# Editing a minibinder against PhoU

The target was the bacterial phosphate-specific transport system accessory protein PhoU.

Target sequence: MAPETEIRQAYRLQLAQLGDEVLTMGSMVDKALERSMDALARRDVDLARQVVADDSFINAKRMGIEEGAVILLATQQPMASDLRFITSVEHIATDLERMGDHARSISRLCVKLCAEPPMRTVNEFPRMIASCRERLRLALDAFIERDADKALACARQDVEVDQLQDDVYDLMLATMEKDGSTVVRATYLLWIAHNLERVGDHITNVCERVMYLAKGRRHELDEV

Starting binder: RRKLWIAQFQANGENIRIFAFRNEDGNLVIFEFPVDPDASLEDLLDLIDSDGVRVWIFKKGKSSLFNEDLTEEELEKAREELKEVLEEYLEEQ

Backbone model:
């Protein structure tokens, strides 16, 4: 029995567990985004408050991922590609936590909007959230697969959310111009659109980190 | 004359006043003041630099800018624009 072989297998399992924890965190963020926008669409104050409260679980998941990464760095001597992976996990977890923060912000805005009279439907929101959730899934698939091409394609899909945000901007400005009593509601709906655009930006950051990670793998293979 | 939208609401026991206008670049600028309903516009000018005042600039085709994303120069420009719009509003009283 070679103790070094057993140590390498345990180390590899710990690296795989970090990856699995990122996917779990991604699922929690996806759920928070879905529920935040469902609460908005249904004017469901109780669901919105639940999303706000549940953000602490997302924050705790990030902290657990970072602690696991720190432990590996402190107790192992990771090779260059493994070091890129561990630091990429930390960056991706940070971006996922920021997406969770945006879902919480959307839910808090939903509570405020429910205290105001209903306003016209913002038809862009269902399309924006569907785009964000699909892109998040693609980005995390690319992360696990270390697929730089998939990550690049996902990063380039941000154009749809940006265009939809512009449409919401035009709609809200026109609404305020016709009826100044809508200013508060329009402002909060603009902030919701902004939060969704920021989610898209964080997904792009994840994609860029995946490309960095995949580049390191190719570089290491070339040297061998 | 630049159009100024003024609104007030109450959230979480705080009174909030919102000023919205289009700046010289055509972007929508929004200021949020956490102030008493009795605050005069003169009082608001004294508070414009305070930590509780939030600023958003919504740009078509670009990411929106918040206080934390604005340079000190951008923030000061937005404040000066609000002062001008408020002064014009007051003169029309």
């Amino acid at each position: 029995m070679a103790p070094e072989t057993e140590i390498r297998q345990a180390y590899r399992l710990q690296l795989a567990q970090l990856g699995d924890e990122v996917l779990t965190m991604g699922s929690m963020v996806d759920k928070a985004l879905e529920r935040s926008m469902d609460a908005l669409a249904r004017r469901d104050v109780d669901l919105a408050r639940q999303v706000v409260a549940d953000d602490s679980f997302i924050n705790a998941k990030r902290m657990g991922i970072e602690e696991g990464a720190v432990i590996l760095l402190a107790t192992q001597q990771p090779m260059a590609s493994d070091l890129r992976f561990i630091t990429s996990v930390e960056h991706i977890a940070t971006d996922l936590e920021r997406m969770g923060d945006h879902a919480r912000s959307i839910s808090r805005l939903c509570v405020k909007l429910c205290a105001e009279p209903p306003m016209r439907t913002v038809n862009e929101f269902p399309r924006m959230i569907a785009s964000c959730r699909e892109r998040l899934r693609l980005a995390l698939d690319a992360f696990i697969e270390r697929d730089a091409d998939k990550a690049l394609a996902c990063a380039r899909q941000d154009v749809e959310v940006d265009q939809l945000q512009d449409d919401v901007y035009d709609l809200m400005l026109a609404t305020m111009e016709k009826d100044g009593s809508t200013v508060v509601r329009a402002t909060y709906l603009l902030w919701i659109a902004h939060n969704l655009e920021r989610v898209g930006d964080h997904i792009t950051n994840v994609c860029e980190r995946v490309m960095y990670l995949a580049k390191g793998r190719r570089h290491e293979l070339d040297e061998v | 004359r630049r159009k100024l939208w003024i609104a007030q609401f109450q959230a979480n026991g705080e009174n909030i006043r919102i000023f919205a206008f289009r700046n010289e670049d055509g972007n929508l600028v929004i200021f949020e003041f956490p102030v008493d309903p009795d605050a005069s516009l003169e009082d608001l000018l004294d508070l414009i630099d305070s930590d509780g005042v939030r600023v958003w600039i919504f740009k078509k085709g670009k990411s929106s800018l918040f206080n934390e994303d604005l340079t000190e120069e951008e923030l000061e420009k937005a404040r000066e624009e609000l002062k001008e719009v408020l002064e014009e509003y007051l003169e029309e009283q």

All structures and outcomes here are predictions; no binder was made or measured.

## W5L, E32V and F58V

Three binder strand positions changed together. Trp5 lay against PhoU's Met176, Glu177 and Val183, hydrogen-bonding to the Met176 backbone. Glu32 grazed target Tyr188 and Trp191, and Phe58 rested on target Tyr169, Leu190 and Trp191.

The variant ranked far lower than the start and was dropped. It could not be placed reliably on PhoU. Shrinking two aromatics may have removed important packing, but no single edit could be blamed.

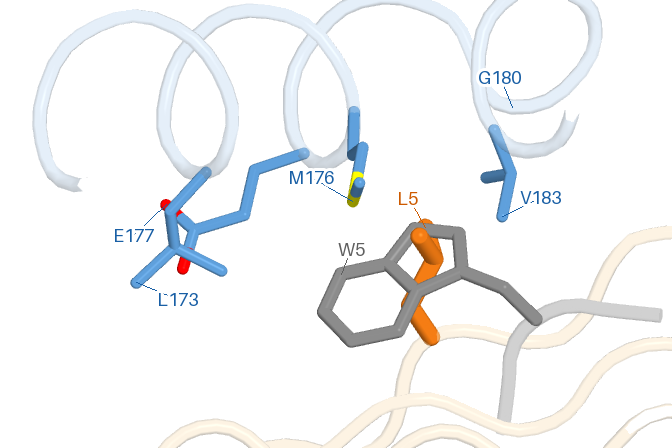
W5L, with the old side chain gray, the new one orange, and target Leu173, Met176, Glu177, Gly180 and Val183 blue. Only one of the repeated predictions is pictured each time, with dashes for its possible hydrogen bonds; the discussion ignores those that don't recur across predictions.

## N12E and D69E

In the binder's loops, Asn12 had no consistent partner, while Asp69 formed a salt bridge with target Arg198.

The pair gave a better predicted binder, which became the running best. Glu12 formed a salt bridge with target Arg49 and touched Val111. Glu69 kept the bridge to Arg198, which also gained a backbone hydrogen bond with binder Ser64. Either edit could have helped.

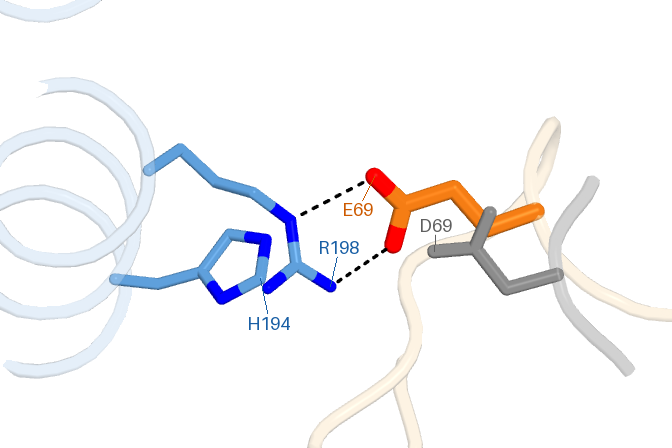
D69E beside target His194 and Arg198.

## W56L

Trp56, on the binder's fourth strand, lay against target Trp191.

With leucine there, the design ranked far higher, and the edit was kept. Leu56 still met Trp191, while binder Glu32 and Arg54 settled against target Tyr188 and Trp191, respectively. The smaller side chain probably let the sheet sit closer.

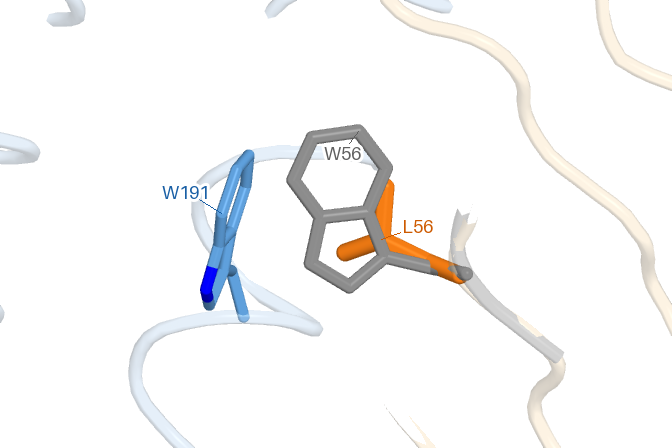
W56L beside target Trp191.

## Q10I

Gln10, on the binder's first strand, only brushed target Ala115.

The ranking hardly moved, and the edit was left out. Isoleucine was equally peripheral, which likely explained the indifference.

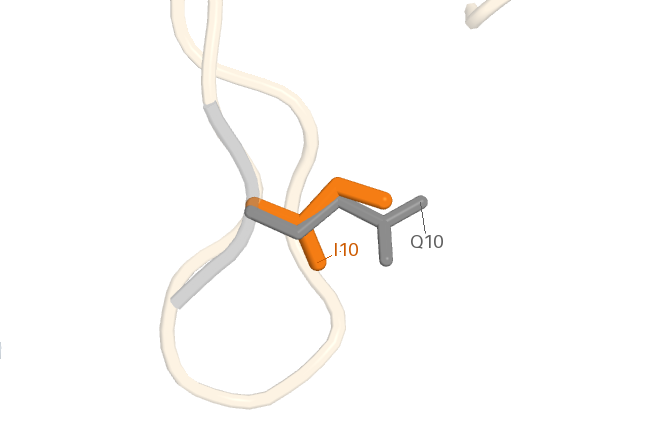
Q10I, with no target residue near enough to draw.

## E12F and L65V

Both edits fell in binder loops. Glu12 contacted target Arg49 and Val111, and Leu65 skimmed target Arg198.

Predicted binding was about the same, so neither was retained. Phe12 gave up the salt bridge but covered target Val111 and Ala115, while Val65 remained marginal. Added nonpolar contact may have offset the lost charge pair.

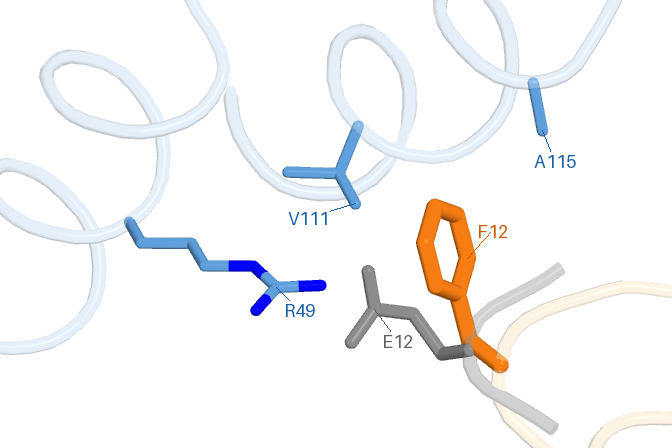
E12F among target Arg49, Val111 and Ala115.

## L56I

Binder Leu56, resting on target Trp191, was exchanged for its isomer.

This variant ranked about level with the running best, and leucine stayed. Ile56 met the same ring, suggesting that either medium-sized aliphatic shape fitted.

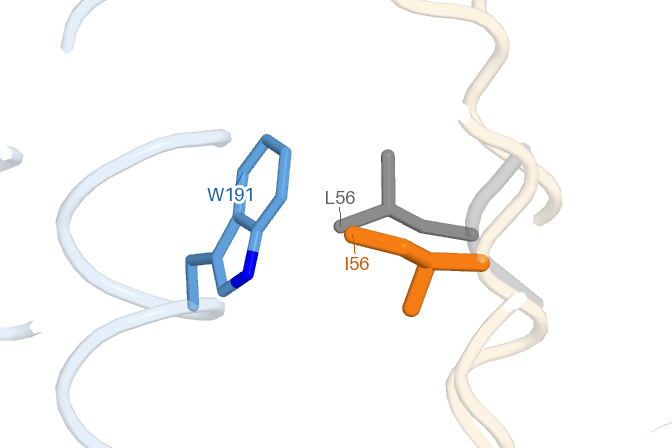
L56I next to target Trp191.

## L28I

Leu28, on the binder's third strand, contacted target Tyr169 and Met176.

The result was a poorer predicted binder and was set aside. Ile28 kept Tyr169 but traded Met176 for target Leu173, and binder Glu32 lost its packing against target Tyr188. Branching nearer the backbone may have shifted the fit in this particular design.

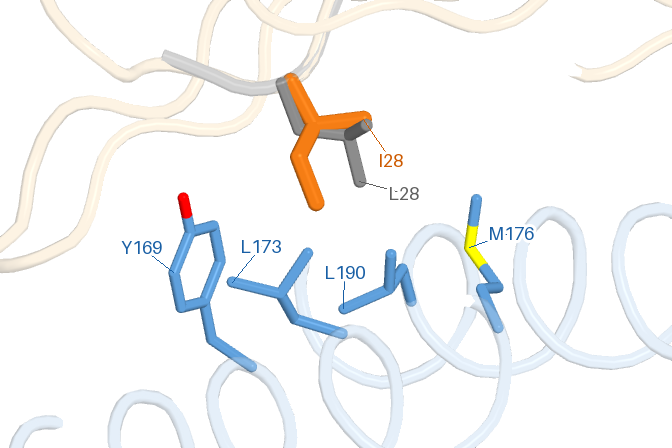
L28I with target Tyr169, Leu173, Met176 and Leu190.

## E32Y

On the same binder strand, Glu32 formed a salt bridge with target Lys112, hydrogen-bonded to Tyr188 and lay against both Tyr188 and Trp191.

The variant was expected to be a far weaker binder, and glutamate stayed. No dependable bound arrangement emerged. Tyrosine removed the charge and added bulk, either of which could have disrupted this polar junction.

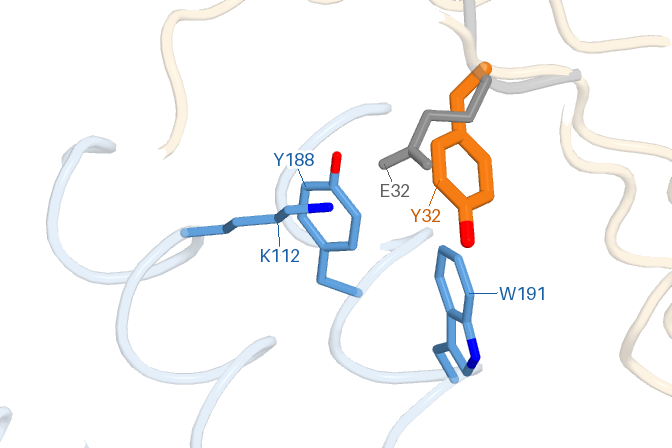
E32Y laid onto the earlier design's pose, with target Lys112, Tyr188 and Trp191.

## F66D

The binder's loop residue Phe66 leaned on target Trp191 and His194.

Aspartate ranked higher and joined the running best. It preserved both contacts and added a hydrogen bond to His194, while binder Leu56 reached target Leu190 and His194. A compact acceptor apparently suited the histidine better than a nonpolar ring did.

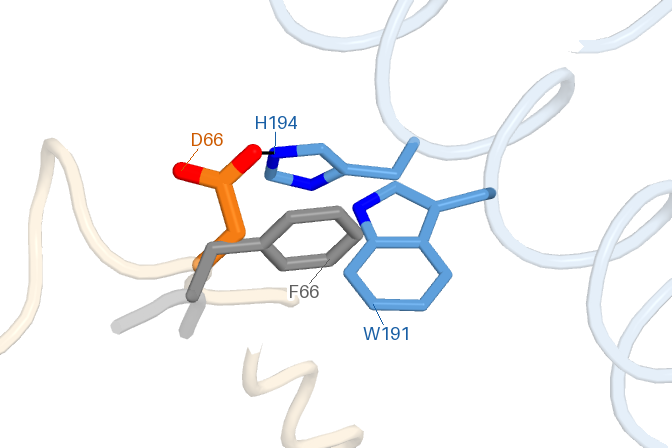
F66D beside target Trp191 and His194.

## L65A

The neighboring binder residue, Leu65, made only glancing contact with target His194.

Trimming it left the ranking essentially unchanged, and the edit was not kept. Ala65 was just as marginal, so the larger side chain probably contributed little.

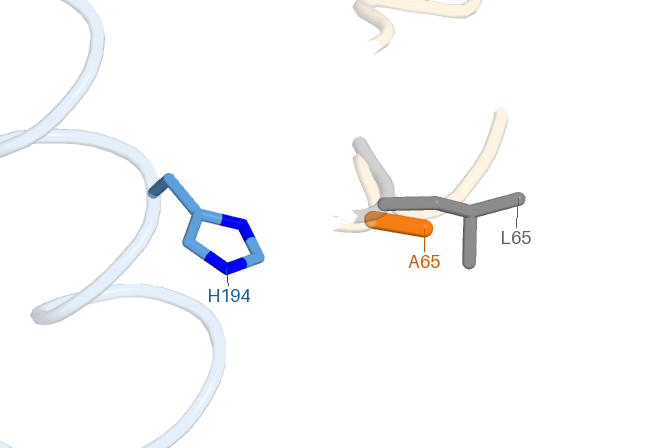
L65A near target His194.

## R22P, R54H and F58L

Arg22, on the binder's second strand, touched target Leu173. On its fourth, Arg54 met target Trp191, and Phe58 met target Gln165, Tyr169 and Leu190.

The combination was neither a better nor a poorer predicted binder and was not adopted. Pro22 had no stable contact, His54 retained Trp191, and Leu58 retained Tyr169 and Leu190. New packing by binder Trp5, Ala7 and Ile30 may have balanced the losses.

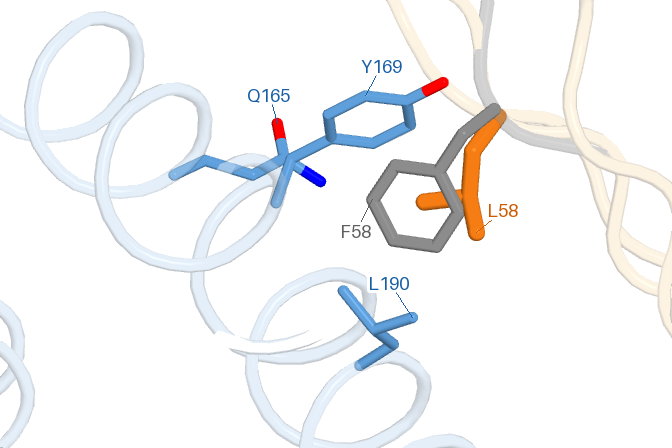
F58L with target Gln165, Tyr169 and Leu190.

## G61A

Gly61, in a binder loop, sat just within reach of target Asp166.

Alanine ranked far lower and was rejected. It made no lasting contact, binder Asp66 lost its packing against target Trp191, and binder Arg54 approached the like-charged target Lys112. The loop may have needed a backbone shape that glycine adopts more easily.

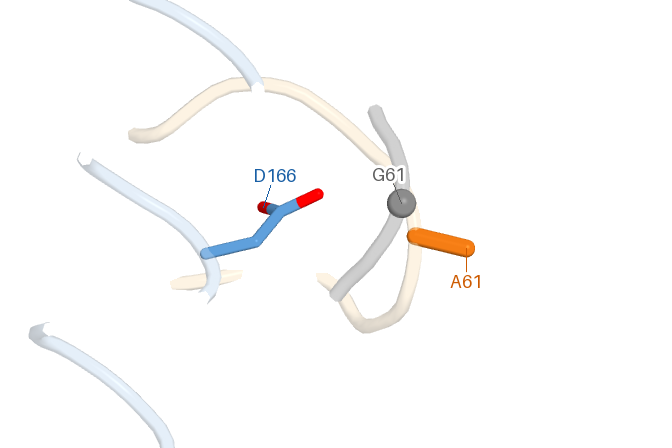
G61A near target Asp166.

## F9K

Phe9, on the binder's first strand, lay across target Glu116, Val184 and Tyr188.

Lysine gave a weaker expected binder and was discarded. It formed a salt bridge with Glu116 and kept Tyr188 but lost Val184, while binder Ala11 and Glu12 lost packing against target Lys112 and Val111. The new charge pair apparently did not repay those losses.

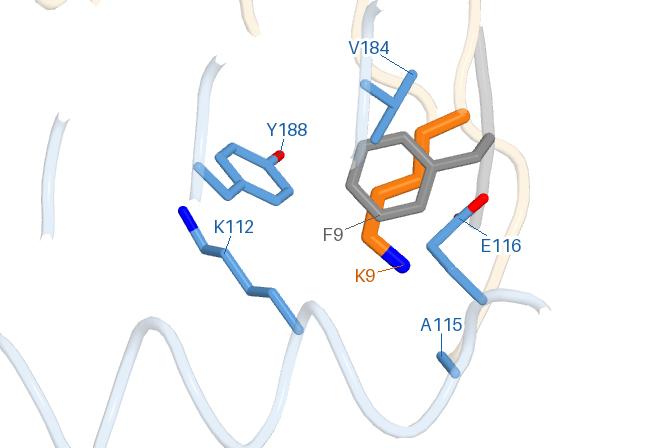
F9K among target Lys112, Ala115, Glu116, Val184 and Tyr188.

## D66W

Binder Asp66 touched target Trp191 and His194, hydrogen-bonding to the latter.

The variant was a far poorer predicted binder, so aspartate remained. Trp66 touched both residues without that bond, and binder Arg54 came close to target Lys112. As with phenylalanine, a bulky aromatic seemed less suitable than a small acid.

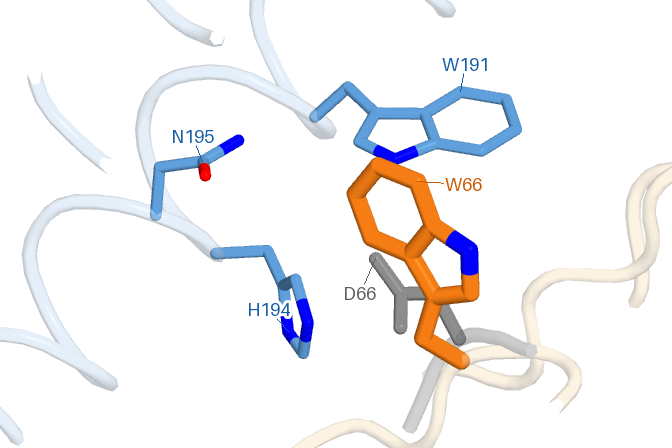
D66W with target Trp191, His194 and Asn195.

## K60A

The binder's loop residue Lys60 lay along target Tyr169 and formed a salt bridge with Asp170.

Alanine ranked about the same and was not carried forward. Both interactions disappeared. The bridge may have been worth little, or new packing by binder Ala7 and Ile30 may have compensated.

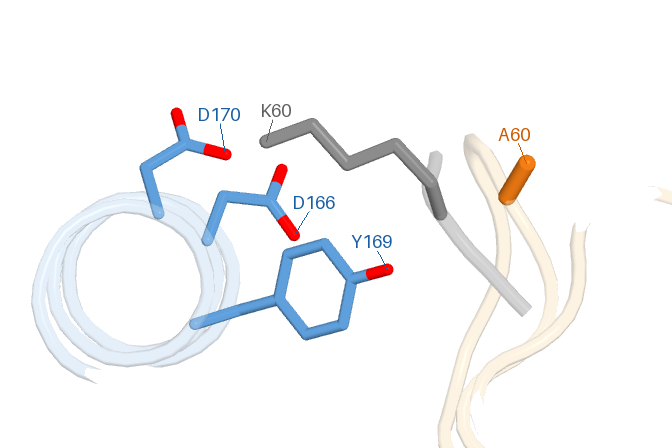
K60A near target Asp166, Tyr169 and Asp170.

## F9T, N27A and L65K

Binder Phe9 covered target Glu116, Val184 and Tyr188. Asn27, on the binder's third strand, had no regular partner, and Leu65 grazed target His194.

Together the edits ranked higher, and all three entered the running best. Thr9 hydrogen-bonded to Glu116 and, unlike lysine, retained Val184. Ala27 and Lys65 gained no contacts, while binder Ala7 picked up target Val183. Threonine was a plausible contributor, but its effect was not isolated.

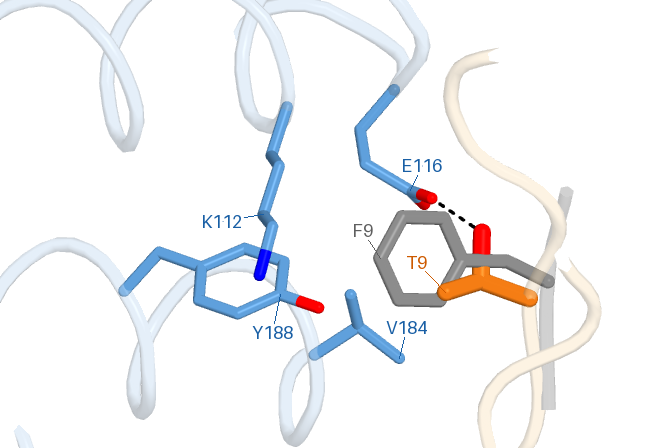
F9T with target Lys112, Glu116, Val184 and Tyr188.

## L28I on the updated binder

Binder Leu28 still rested on target Tyr169 and Met176 when this edit recurred.

This time predicted binding was little changed, and leucine was retained. Ile28 kept both contacts and added target Leu173 and Leu190. Holding on to Met176 may have spared it the earlier penalty, suggesting that the effect depended on the surrounding sequence.

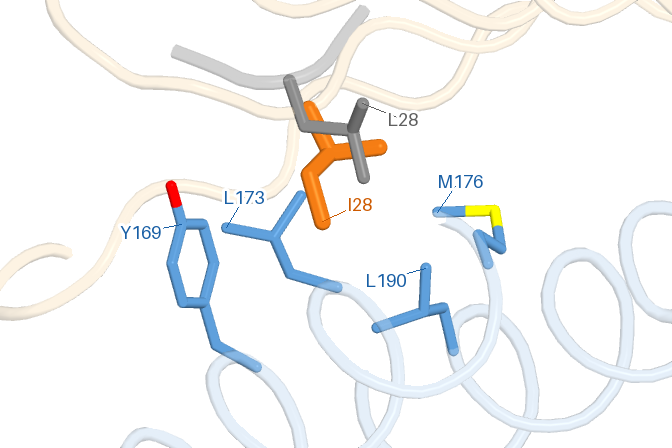
L28I among target Tyr169, Leu173, Met176 and Leu190.

## The overall best design

The best design carried F9T, N12E, N27A, W56L, L65K, F66D and D69E. It ranked far higher than the start, and its interface was confidently predicted.

Final sequence: RRKLWIAQTQAEGENIRIFAFRNEDGALVIFEFPVDPDASLEDLLDLIDSDGVRVLIFKKGKSSKDNEELTEEELEKAREELKEVLEEYLEEQ

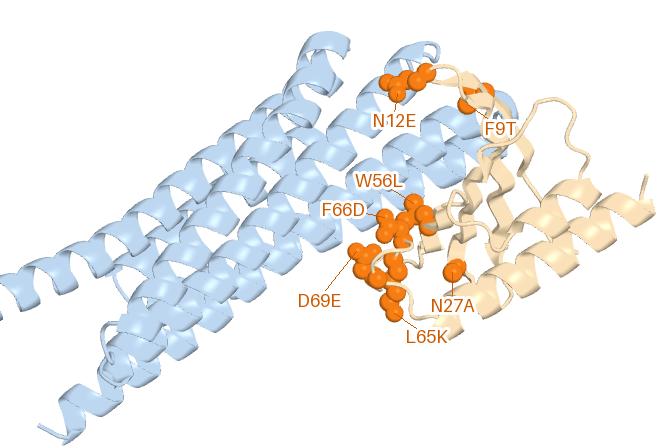
The final complex, with PhoU pale blue, the binder pale orange and side chains that differ from the start as orange spheres.

## What PhoU wants from a binder

The predictions favored a largely nonpolar sheet face against PhoU's helices. Binder Trp5, Leu28 and Phe58 covered the patch around target Tyr169, Met176 and Leu190, while binder Ile18 and Ile30 met target Thr187. Opposite target Trp191, binder position 56 did best with a medium aliphatic side chain, either leucine or isoleucine.

Around this core, the predictions favored polar partners: glutamate at binder position 32 for target Lys112 and Tyr188, and aspartate at 66 for target His194. Binder Thr9, Glu12 and Glu69 faced target Glu116, Arg49 and Arg198, respectively, although each arrived with other edits. Binder positions 10, 60 and 65 appeared tolerant.

The predictions disfavored large aromatics at binder positions 32, 56 and 66, lysine at 9, alanine in place of Gly61, and shrinking Trp5, Glu32 and Phe58 together.